User: How can a small helical binder hold a helical surface where exposed leucines and phenylalanines lie among charged and polar side chains? The target is a chemotaxis protein from Malikia, possibly just one domain of it.

Target: MNSSRVESAPSDQFLQGFCELVQAQLEAASADLTQTDNLLDEAIEQLNTCFNALGEGLQQHEEARMPVDGPSLRPHVHLAITSLQFHDLTRQLLQRVKLRLQGLQIAAAAGLSLEAAPQNGAQALQVLETQQSQLESTLQGELHQQDLSCGDIELF

Starting binder: SNEIDKGKKKLDKADDKLDEIEDVLDDMEDDDDVDEEEVEELKDIVSEAKSAISKLKKEFSKLQ

Folding the sequences together gives this model.
């Protein structure tokens, strides 16, 4: 056993680790994007519920129907409230996707540098390992600090 | 190899989902009651993610 860690050829180890990182981070990004779609669908559903309630209220008052540009803007207030409720969660999910993809860009750049200069294998592996660690630590920490105590859906 | 091809397919799926999200954000931006600055912030993040996807696809092709 030598004085350093026993490793395969650096280019082979890098490629294997890079492919594993790609699969993990793109799968997580897909899940984040699906949760983003669900949040936006919920916001739209709440708006439609508000418009339906307004329409039923106007139908109950057969005597007078409010003008289209009338005073009550309850559907607009509900849309504003819905946007505030979901904006921060949507921003965090989209930022997580961006960060995963940017980490993959940094790792891919290291792979291209390794192809151009194979003697840089140890440096390329260190870049890859740093991205694996940073994405795991940073994104996990942000989720644990939110008001998400639901066991299966951290944003709901 | 085969795993890089799987990554390209997943990048295409993520790009499609970002397009869907961008369409929803465009619809919200047209509503006068929606805070334009907040929607623009989200659209900026989507644009950066789509740019990263485009660059990753090119880099994956070079790594094959």
């Amino acid at each position: 056993m030598n004085s350093s860690r026993v490793e395969s050829a650096p280019s082979d180890q890098f490629l294997q680790g890079f492919c594993e990182l790609v699969q993990a981070q793109l799968e997580a990004a897909s899940a984040d994007l699906t949760q983003t779609d669900n949040l936006l669908d919920e916001a739209i559903e709440q708006l439609n519920t508000c418009f339906n309630a307004l329409g039923e209220g106007l139908q109950q008052h057969e005597e007078a129907r409010m003008p289209v540009d009338g005073p009550s803007l309850r559907p607009h207030v509900h849309l504003a409230i819905t946007s505030l409720q979901f904006h921060d969660l949507t921003r965090q999910l989209l930022q997580r996707v961006k960060l995963r993809l940017q980490g993959l860009q940094i790792a891919a750049a290291a792979g291209l540098s390794l192809e151009a200069a194979p003697q840089n294998g140890a440096q390329a592996l260190q870049v890859l390992e740093t991205q694996q660690s940073q994405l795991e630590s940073t994104l996990q920490g942000e989720l644990h600090q939110q008001d998400l105590s639901c066991g299966d859906i951290e944003l709901f | 190899s085969n795993e890089i091809d799987k990554g390209k397919k997943k990048l295409d799926k993520a790009d499609d989902k970002l397009d869907e999200i961008e369409d929803v954000l465009d619809d919200m931006e047209d509503d006068d009651d929606v805070d334009e600055e907040e929607v623009e912030e989200l659209k900026d993040i989507v644009s950066e993610a789509k740019s990263a996807i485009s660059k990753l696809k090119k880099e994956f092709s070079k790594l094959q």

Model: It has to cover the greasy patches while leaving nearby polar groups with partners or water. This binder lays two helices, joined by a loop, along the target's helices. All structures and outcomes here are computed, with no experimental check. Each candidate makes one change to the template, the best binder so far.

User: Would E48W disrupt binding to the target?

Model: No, predicted binding looks undisturbed. In the binder's second helix, E48 forms a salt bridge with target K98. Tryptophan gives up that bridge but lies against target K98, L101 and Q102, while binder I45 and E59 lose contacts. Gains and losses may cancel, and the template stays.

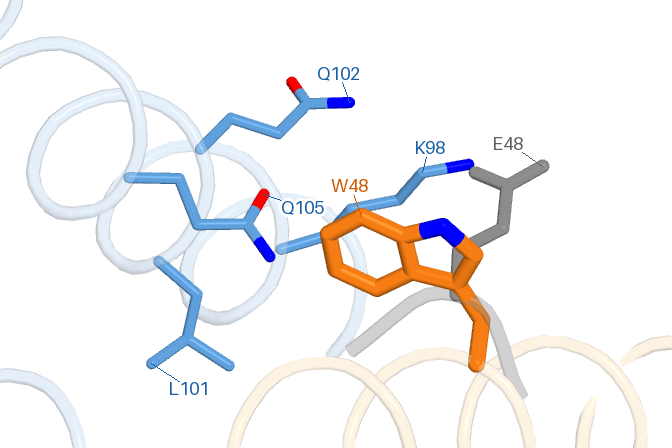
E48W near target K98, L101, Q102 and Q105, with the old side chain gray, the new one orange and target residues blue. Here and below, any dashes link polar atoms that lie close in one sampled model; some don't hold up in repeat predictions, and the text doesn't count them.

User: Claim: the E41W variant and the template bind about equally. True or false?

Model: False; the variant is predicted to bind worse. E41, in the second helix, rests against target R91, and with tryptophan there is no dependable placement for the binder. An acid probably suits that positive neighbor better than a bulky ring.

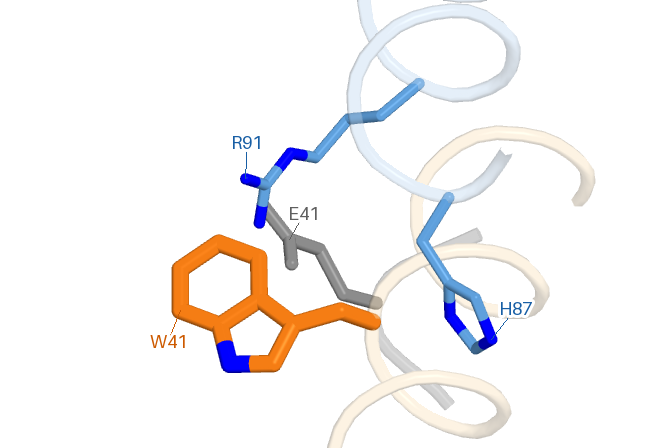
E41W beside target H87 and R91.

User: What happens to binding with A49W?

Model: It likely goes down, and the modelled arrangement becomes uncertain. A49, midway along the second helix, only grazes target K98 and L101. The gap there may fit a methyl group but not an indole.

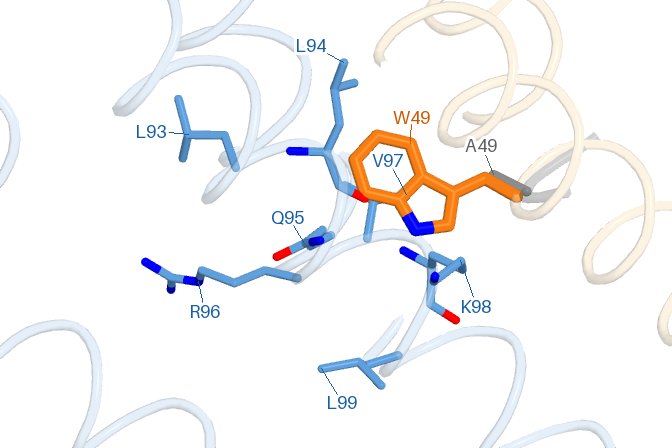
A49W laid onto the template's pose, near target L94, V97 and K98.

User: Statement: K55V would impair recognition of the target. True?

Model: Not true; predicted recognition improves greatly. K55, in the second helix, hardly reaches target Q105, whereas valine sits against it. Binder M28 also gains target F86, and binder L63 gains target A108. A compact nonpolar group may seat the helix better than a flexible, charged one. K55V becomes the template.

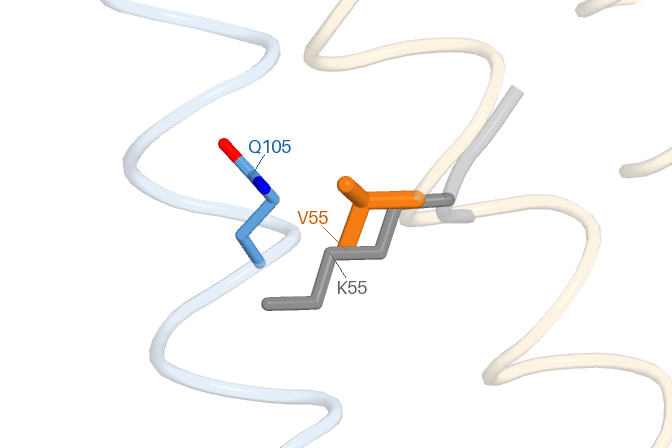
K55V beside target Q105.

User: Would L56I disrupt binding?

Model: Yes, predicted binding is badly disrupted. L56, in the second helix, nestles among target L101, L104 and Q105, but the isoleucine variant finds no convincing fit. Isoleucine is equally greasy and branches nearer the backbone, so shape probably matters here.

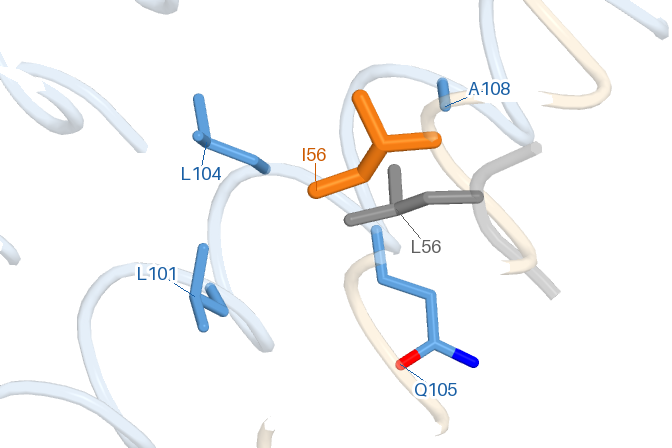
L56I among target L101, L104, Q105 and A108.

User: Claim: L11I and the template bind about equally. True or false?

Model: False; the variant is predicted to bind far worse. Both side chains touch target L26 from the first helix. Elsewhere, binder E3 replaces K10 in hydrogen bonding to target Q23, and binder E59 bonds to the backbone of target A109. Binder L56 loses target L101, and binder L63 loses target A108. This suggests a shifted fit, though it hardly explains so large a drop.

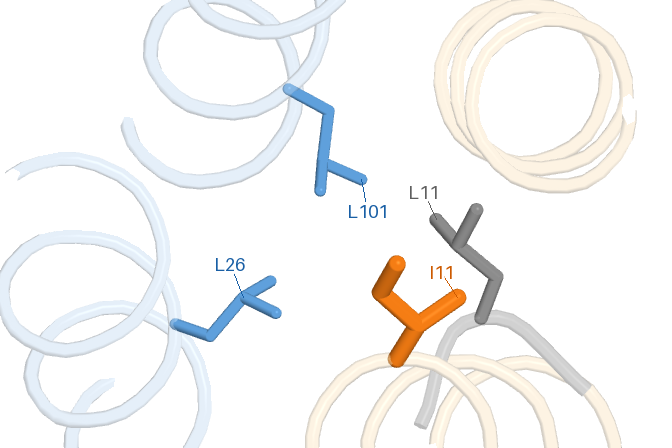
L11I with target L26 and L101.

User: What happens to binding with E38D?

Model: It likely falls sharply. E38, early in the second helix, leans on target H87, and aspartate leaves the binder's position in doubt. The charge is the same, so the shorter reach may be responsible.

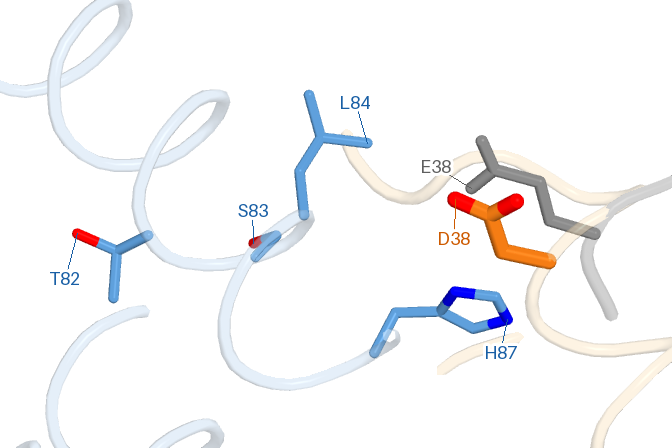
E38D near target S83, L84 and H87.

User: Statement: L63F would impair recognition. True?

Model: True, predicted recognition suffers greatly. At the end of the second helix, L63 meets target F18, A108, G111 and L112. Phenylalanine keeps these and adds target E115, while binder M28 loses target F86. The ring may fit less well than leucine, but the contacts alone don't account for the size of the loss.

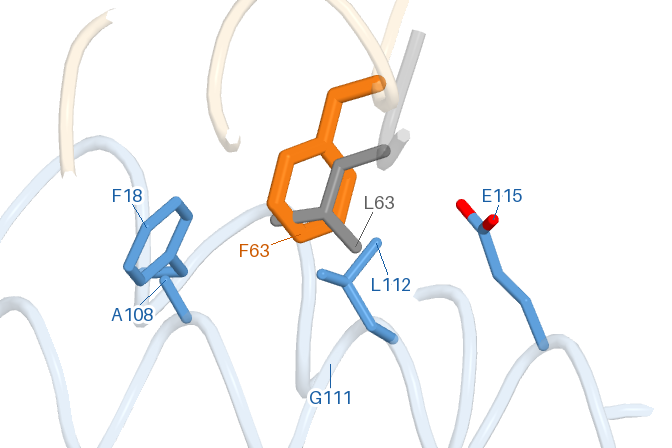
L63F among target F18, A108, G111, L112 and E115.

User: Would L56F disrupt binding?

Model: Yes, severely, according to the prediction. Leucine's fit against target L101, L104 and Q105 gives way to an unresolved complex. With isoleucine also faring poorly, this spot seems to favor leucine's particular shape over mere greasiness.

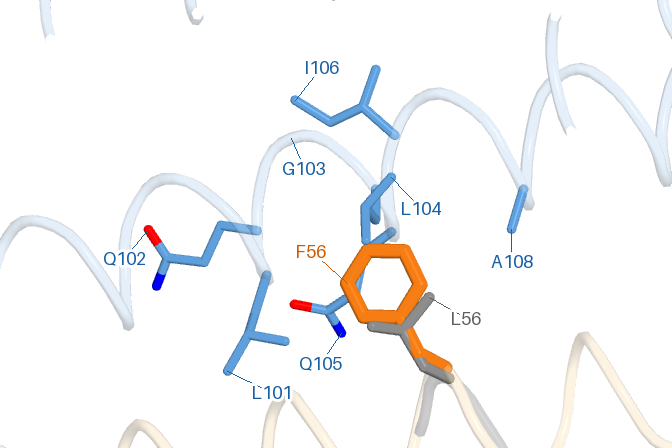
L56F laid onto the template's pose, near target L101, L104, Q105 and A108.

User: Claim: L42A and the template bind about equally. True or false?

Model: False; computed binding is far worse. From the second helix, L42 reaches target F86, H87, T90 and R91. Alanine probably leaves that space unfilled, and no reliable docking emerges.

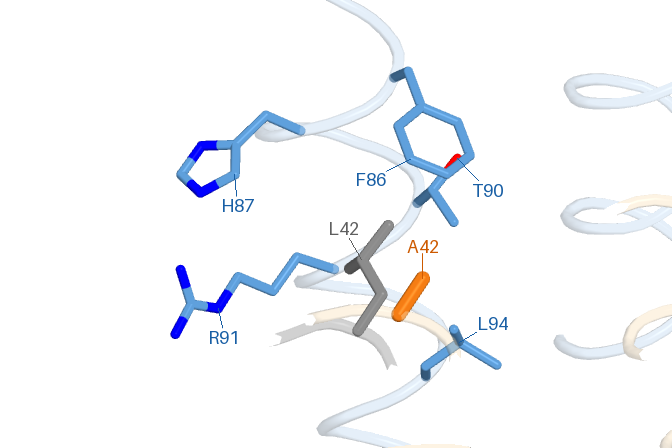
L42A facing target F86, H87, T90, R91 and L94.

User: What happens to binding with V55L?

Model: It likely drops steeply. Valine lies against target Q105, while the leucine variant cannot be placed with assurance. Both lysine and leucine are longer than valine and do worse, so compactness may be what counts.

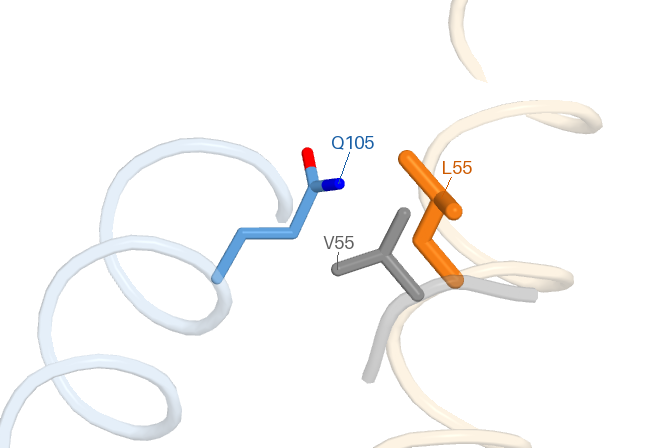
V55L beside target Q105.

User: Statement: E38H would impair recognition. True?

Model: True, recognition is expected to be much poorer, with no trustworthy arrangement. Histidine removes the negative charge beside target H87 and substitutes a stiff ring. Taken with aspartate, this suggests that glutamate's length and charge may both matter.

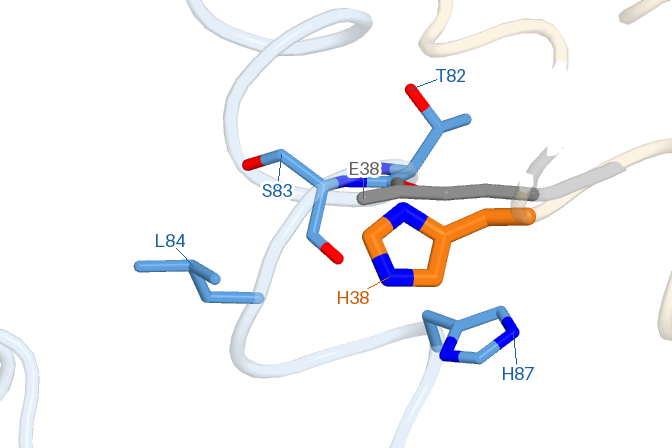
E38H laid onto the template's pose, near target S83, L84 and H87.

User: Would L63H disrupt binding?

Model: Yes, heavily, in the prediction, and the binder's location becomes unclear. Histidine brings a polar ring to where leucine meets target F18 and L112. Since phenylalanine also loses, ring shape may be a problem as well as polarity.

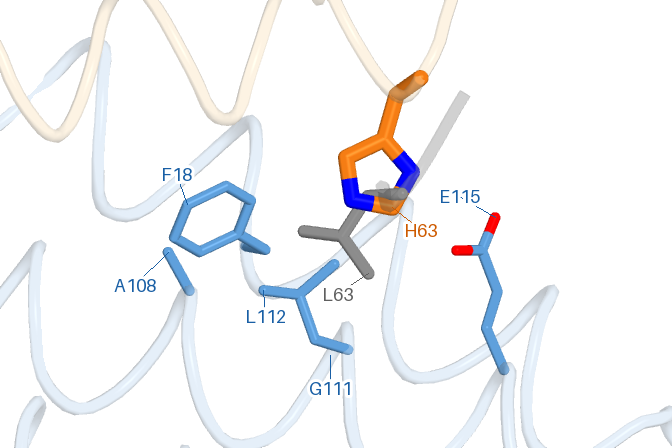
L63H among target F18, A108, G111, L112 and E115.

User: Claim: L42M and the template bind about equally. True or false?

Model: False; the variant is predicted to bind far worse, without a settled position. Methionine is near leucine in size but unbranched and more flexible. Like alanine, it may fail to fill the space by target F86, H87, T90 and R91 as leucine does.

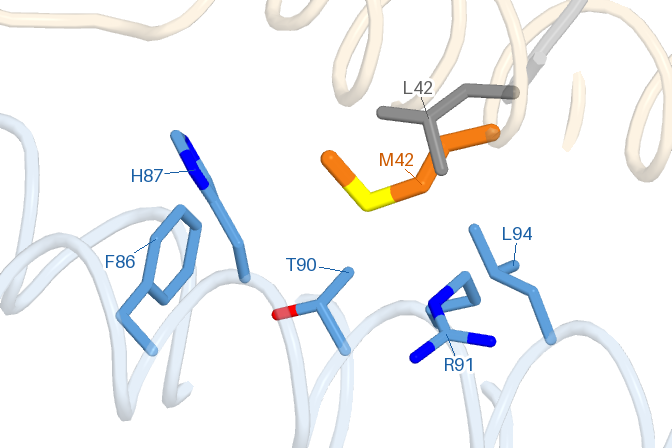
L42M facing target F86, H87, T90, R91 and L94.

User: What happens to binding with L18P?

Model: It likely plunges, and the modelled complex is unreliable. L18 touches target L33 from within the first helix. Proline has less reach and no backbone NH for helical hydrogen bonding, so it probably harms both contact and helix.

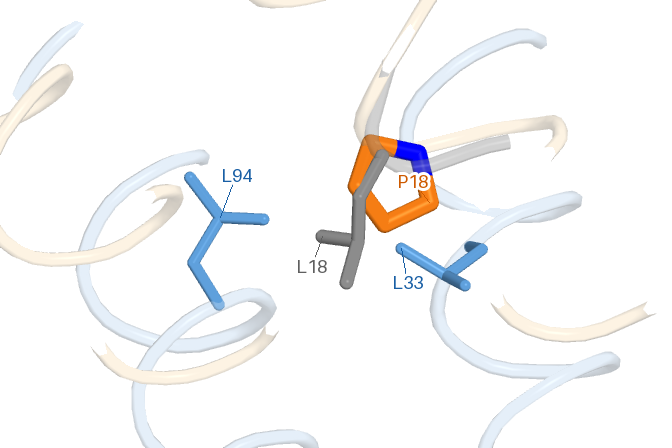
L18P laid onto the template's pose, near target L33 and L94.

User: Statement: K10I would impair recognition. True?

Model: True, predicted recognition is greatly impaired. In the first helix, K10 hydrogen bonds to target Q23 and rests on target L26. Isoleucine offers a greasy surface but cannot make that bond, which may be why no clear binding mode appears.

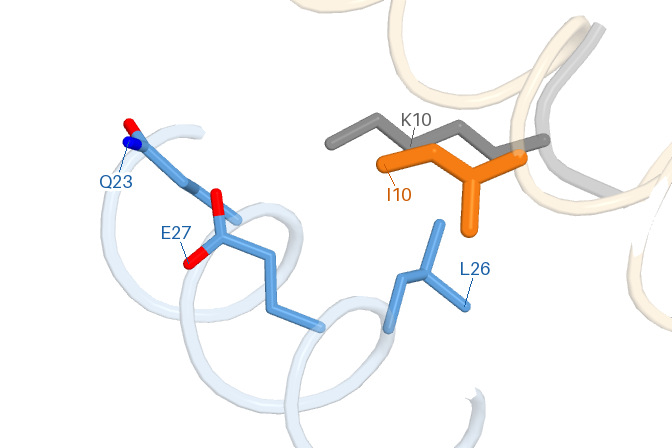
K10I near target Q23, L26 and E27.

User: Would A49P disrupt binding?

Model: Yes, predicted binding is far weaker and the fit doubtful. In this template A49 sits against target K98. Proline probably distorts the second helix, whereas tryptophan probably crowds it; alanine is both small and helix-friendly.

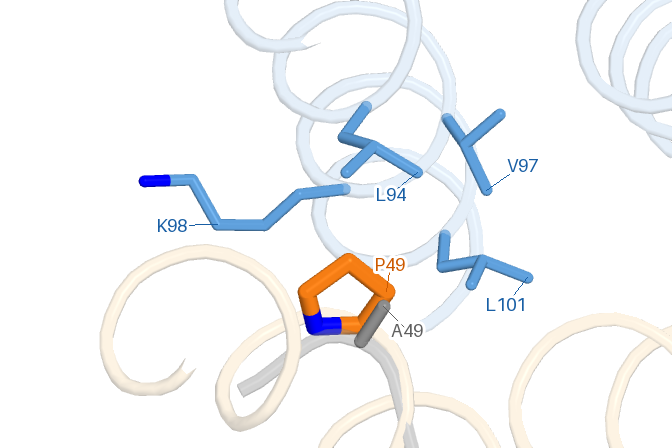
A49P laid onto the template's pose, near target L94, V97, K98 and L101.

User: Claim: K10H and the template bind about equally. True or false?

Model: False; predicted binding is much worse, with no firm placement. Histidine can hydrogen bond, but it is shorter than lysine and mostly neutral. Like isoleucine, it may lack the long, charged arm needed to cross target L26 and reach Q23.

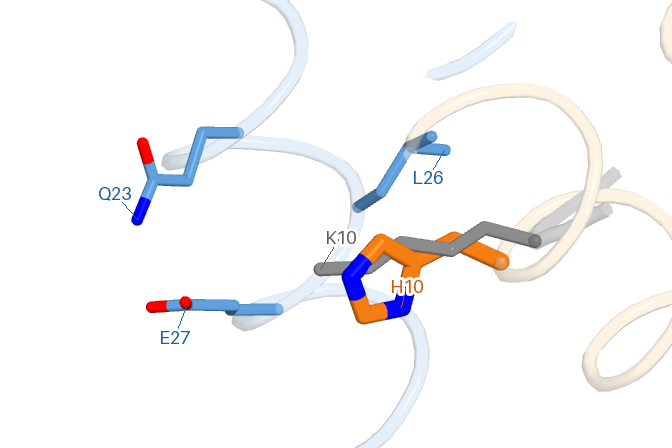
K10H near target Q23, L26 and E27.

User: What happens to binding with E59Y?

Model: It likely goes up. Late in the second helix, E59 touches target A108 and L112. Tyrosine keeps both and adds target F14, F18 and G111, a nonpolar patch that plausibly prefers a ring to a charge. Elsewhere, binder K10 gains a salt bridge with target E27, and binder K17 and A52 pick up target D37 and Q102, respectively. Binder L56 loses target L101, and binder L63 loses target F18 and A108. E59Y joins the template.

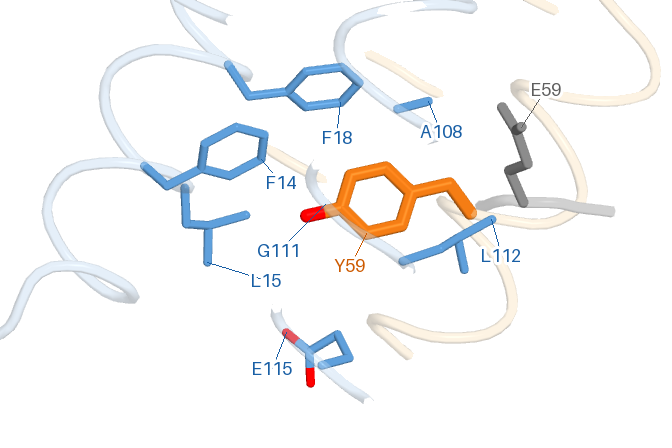
E59Y among target F14, L15, F18, A108, G111, L112 and E115.

User: Which design comes out best overall?

Model: The one carrying K55V/E59Y. It is predicted to bind far better than the starting binder, and its interface is modelled with confidence.

Final binder: SNEIDKGKKKLDKADDKLDEIEDVLDDMEDDDDVDEEEVEELKDIVSEAKSAISVLKKYFSKLQ

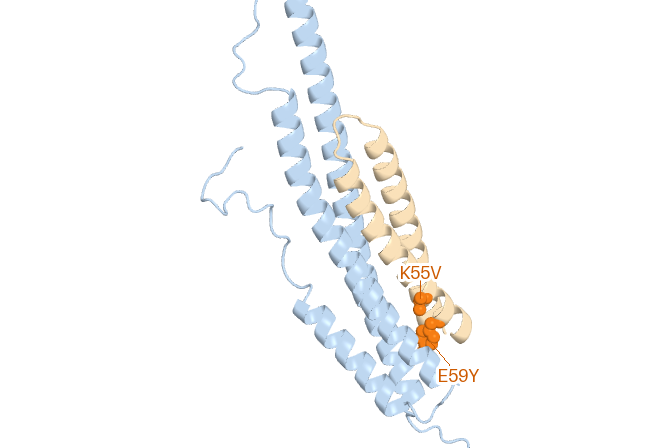
The final complex, with the target pale blue, the binder pale orange and the side chains that differ from the start as orange spheres.

User: What does this target want from a binder?

Model: The predictions favor a closely fitted nonpolar stripe with polar partners at its edges. On the binder's second helix, that means leucine at 42 against target H87, T90, R91 and L94, and leucine at 56 against target F18, L104 and Q105. They also favor small alanine at 49, compact valine at 55 beside target Q105, and tyrosine at 59 over target F14, F18 and L112. Binder I21, I45, V46, I53 and F60 add nonpolar contacts, though no candidate tests them.

On the first helix, binder L11 and L18 cover target L26 and L33, while binder K10 pairs with target Q23 and E27. Binder E38 and E41 suit the area around target H87 and R91. Position 48 is more forgiving, accepting glutamate or tryptophan.

The predictions argue against proline within the helices, tryptophan at 41 or 49, rings at 63, and shortening the charged side chains at 10 or 38. Even mild-looking swaps at 11, 42, 55 and 56 fare badly, so this surface appears to demand a matching shape as well as nonpolar chemistry.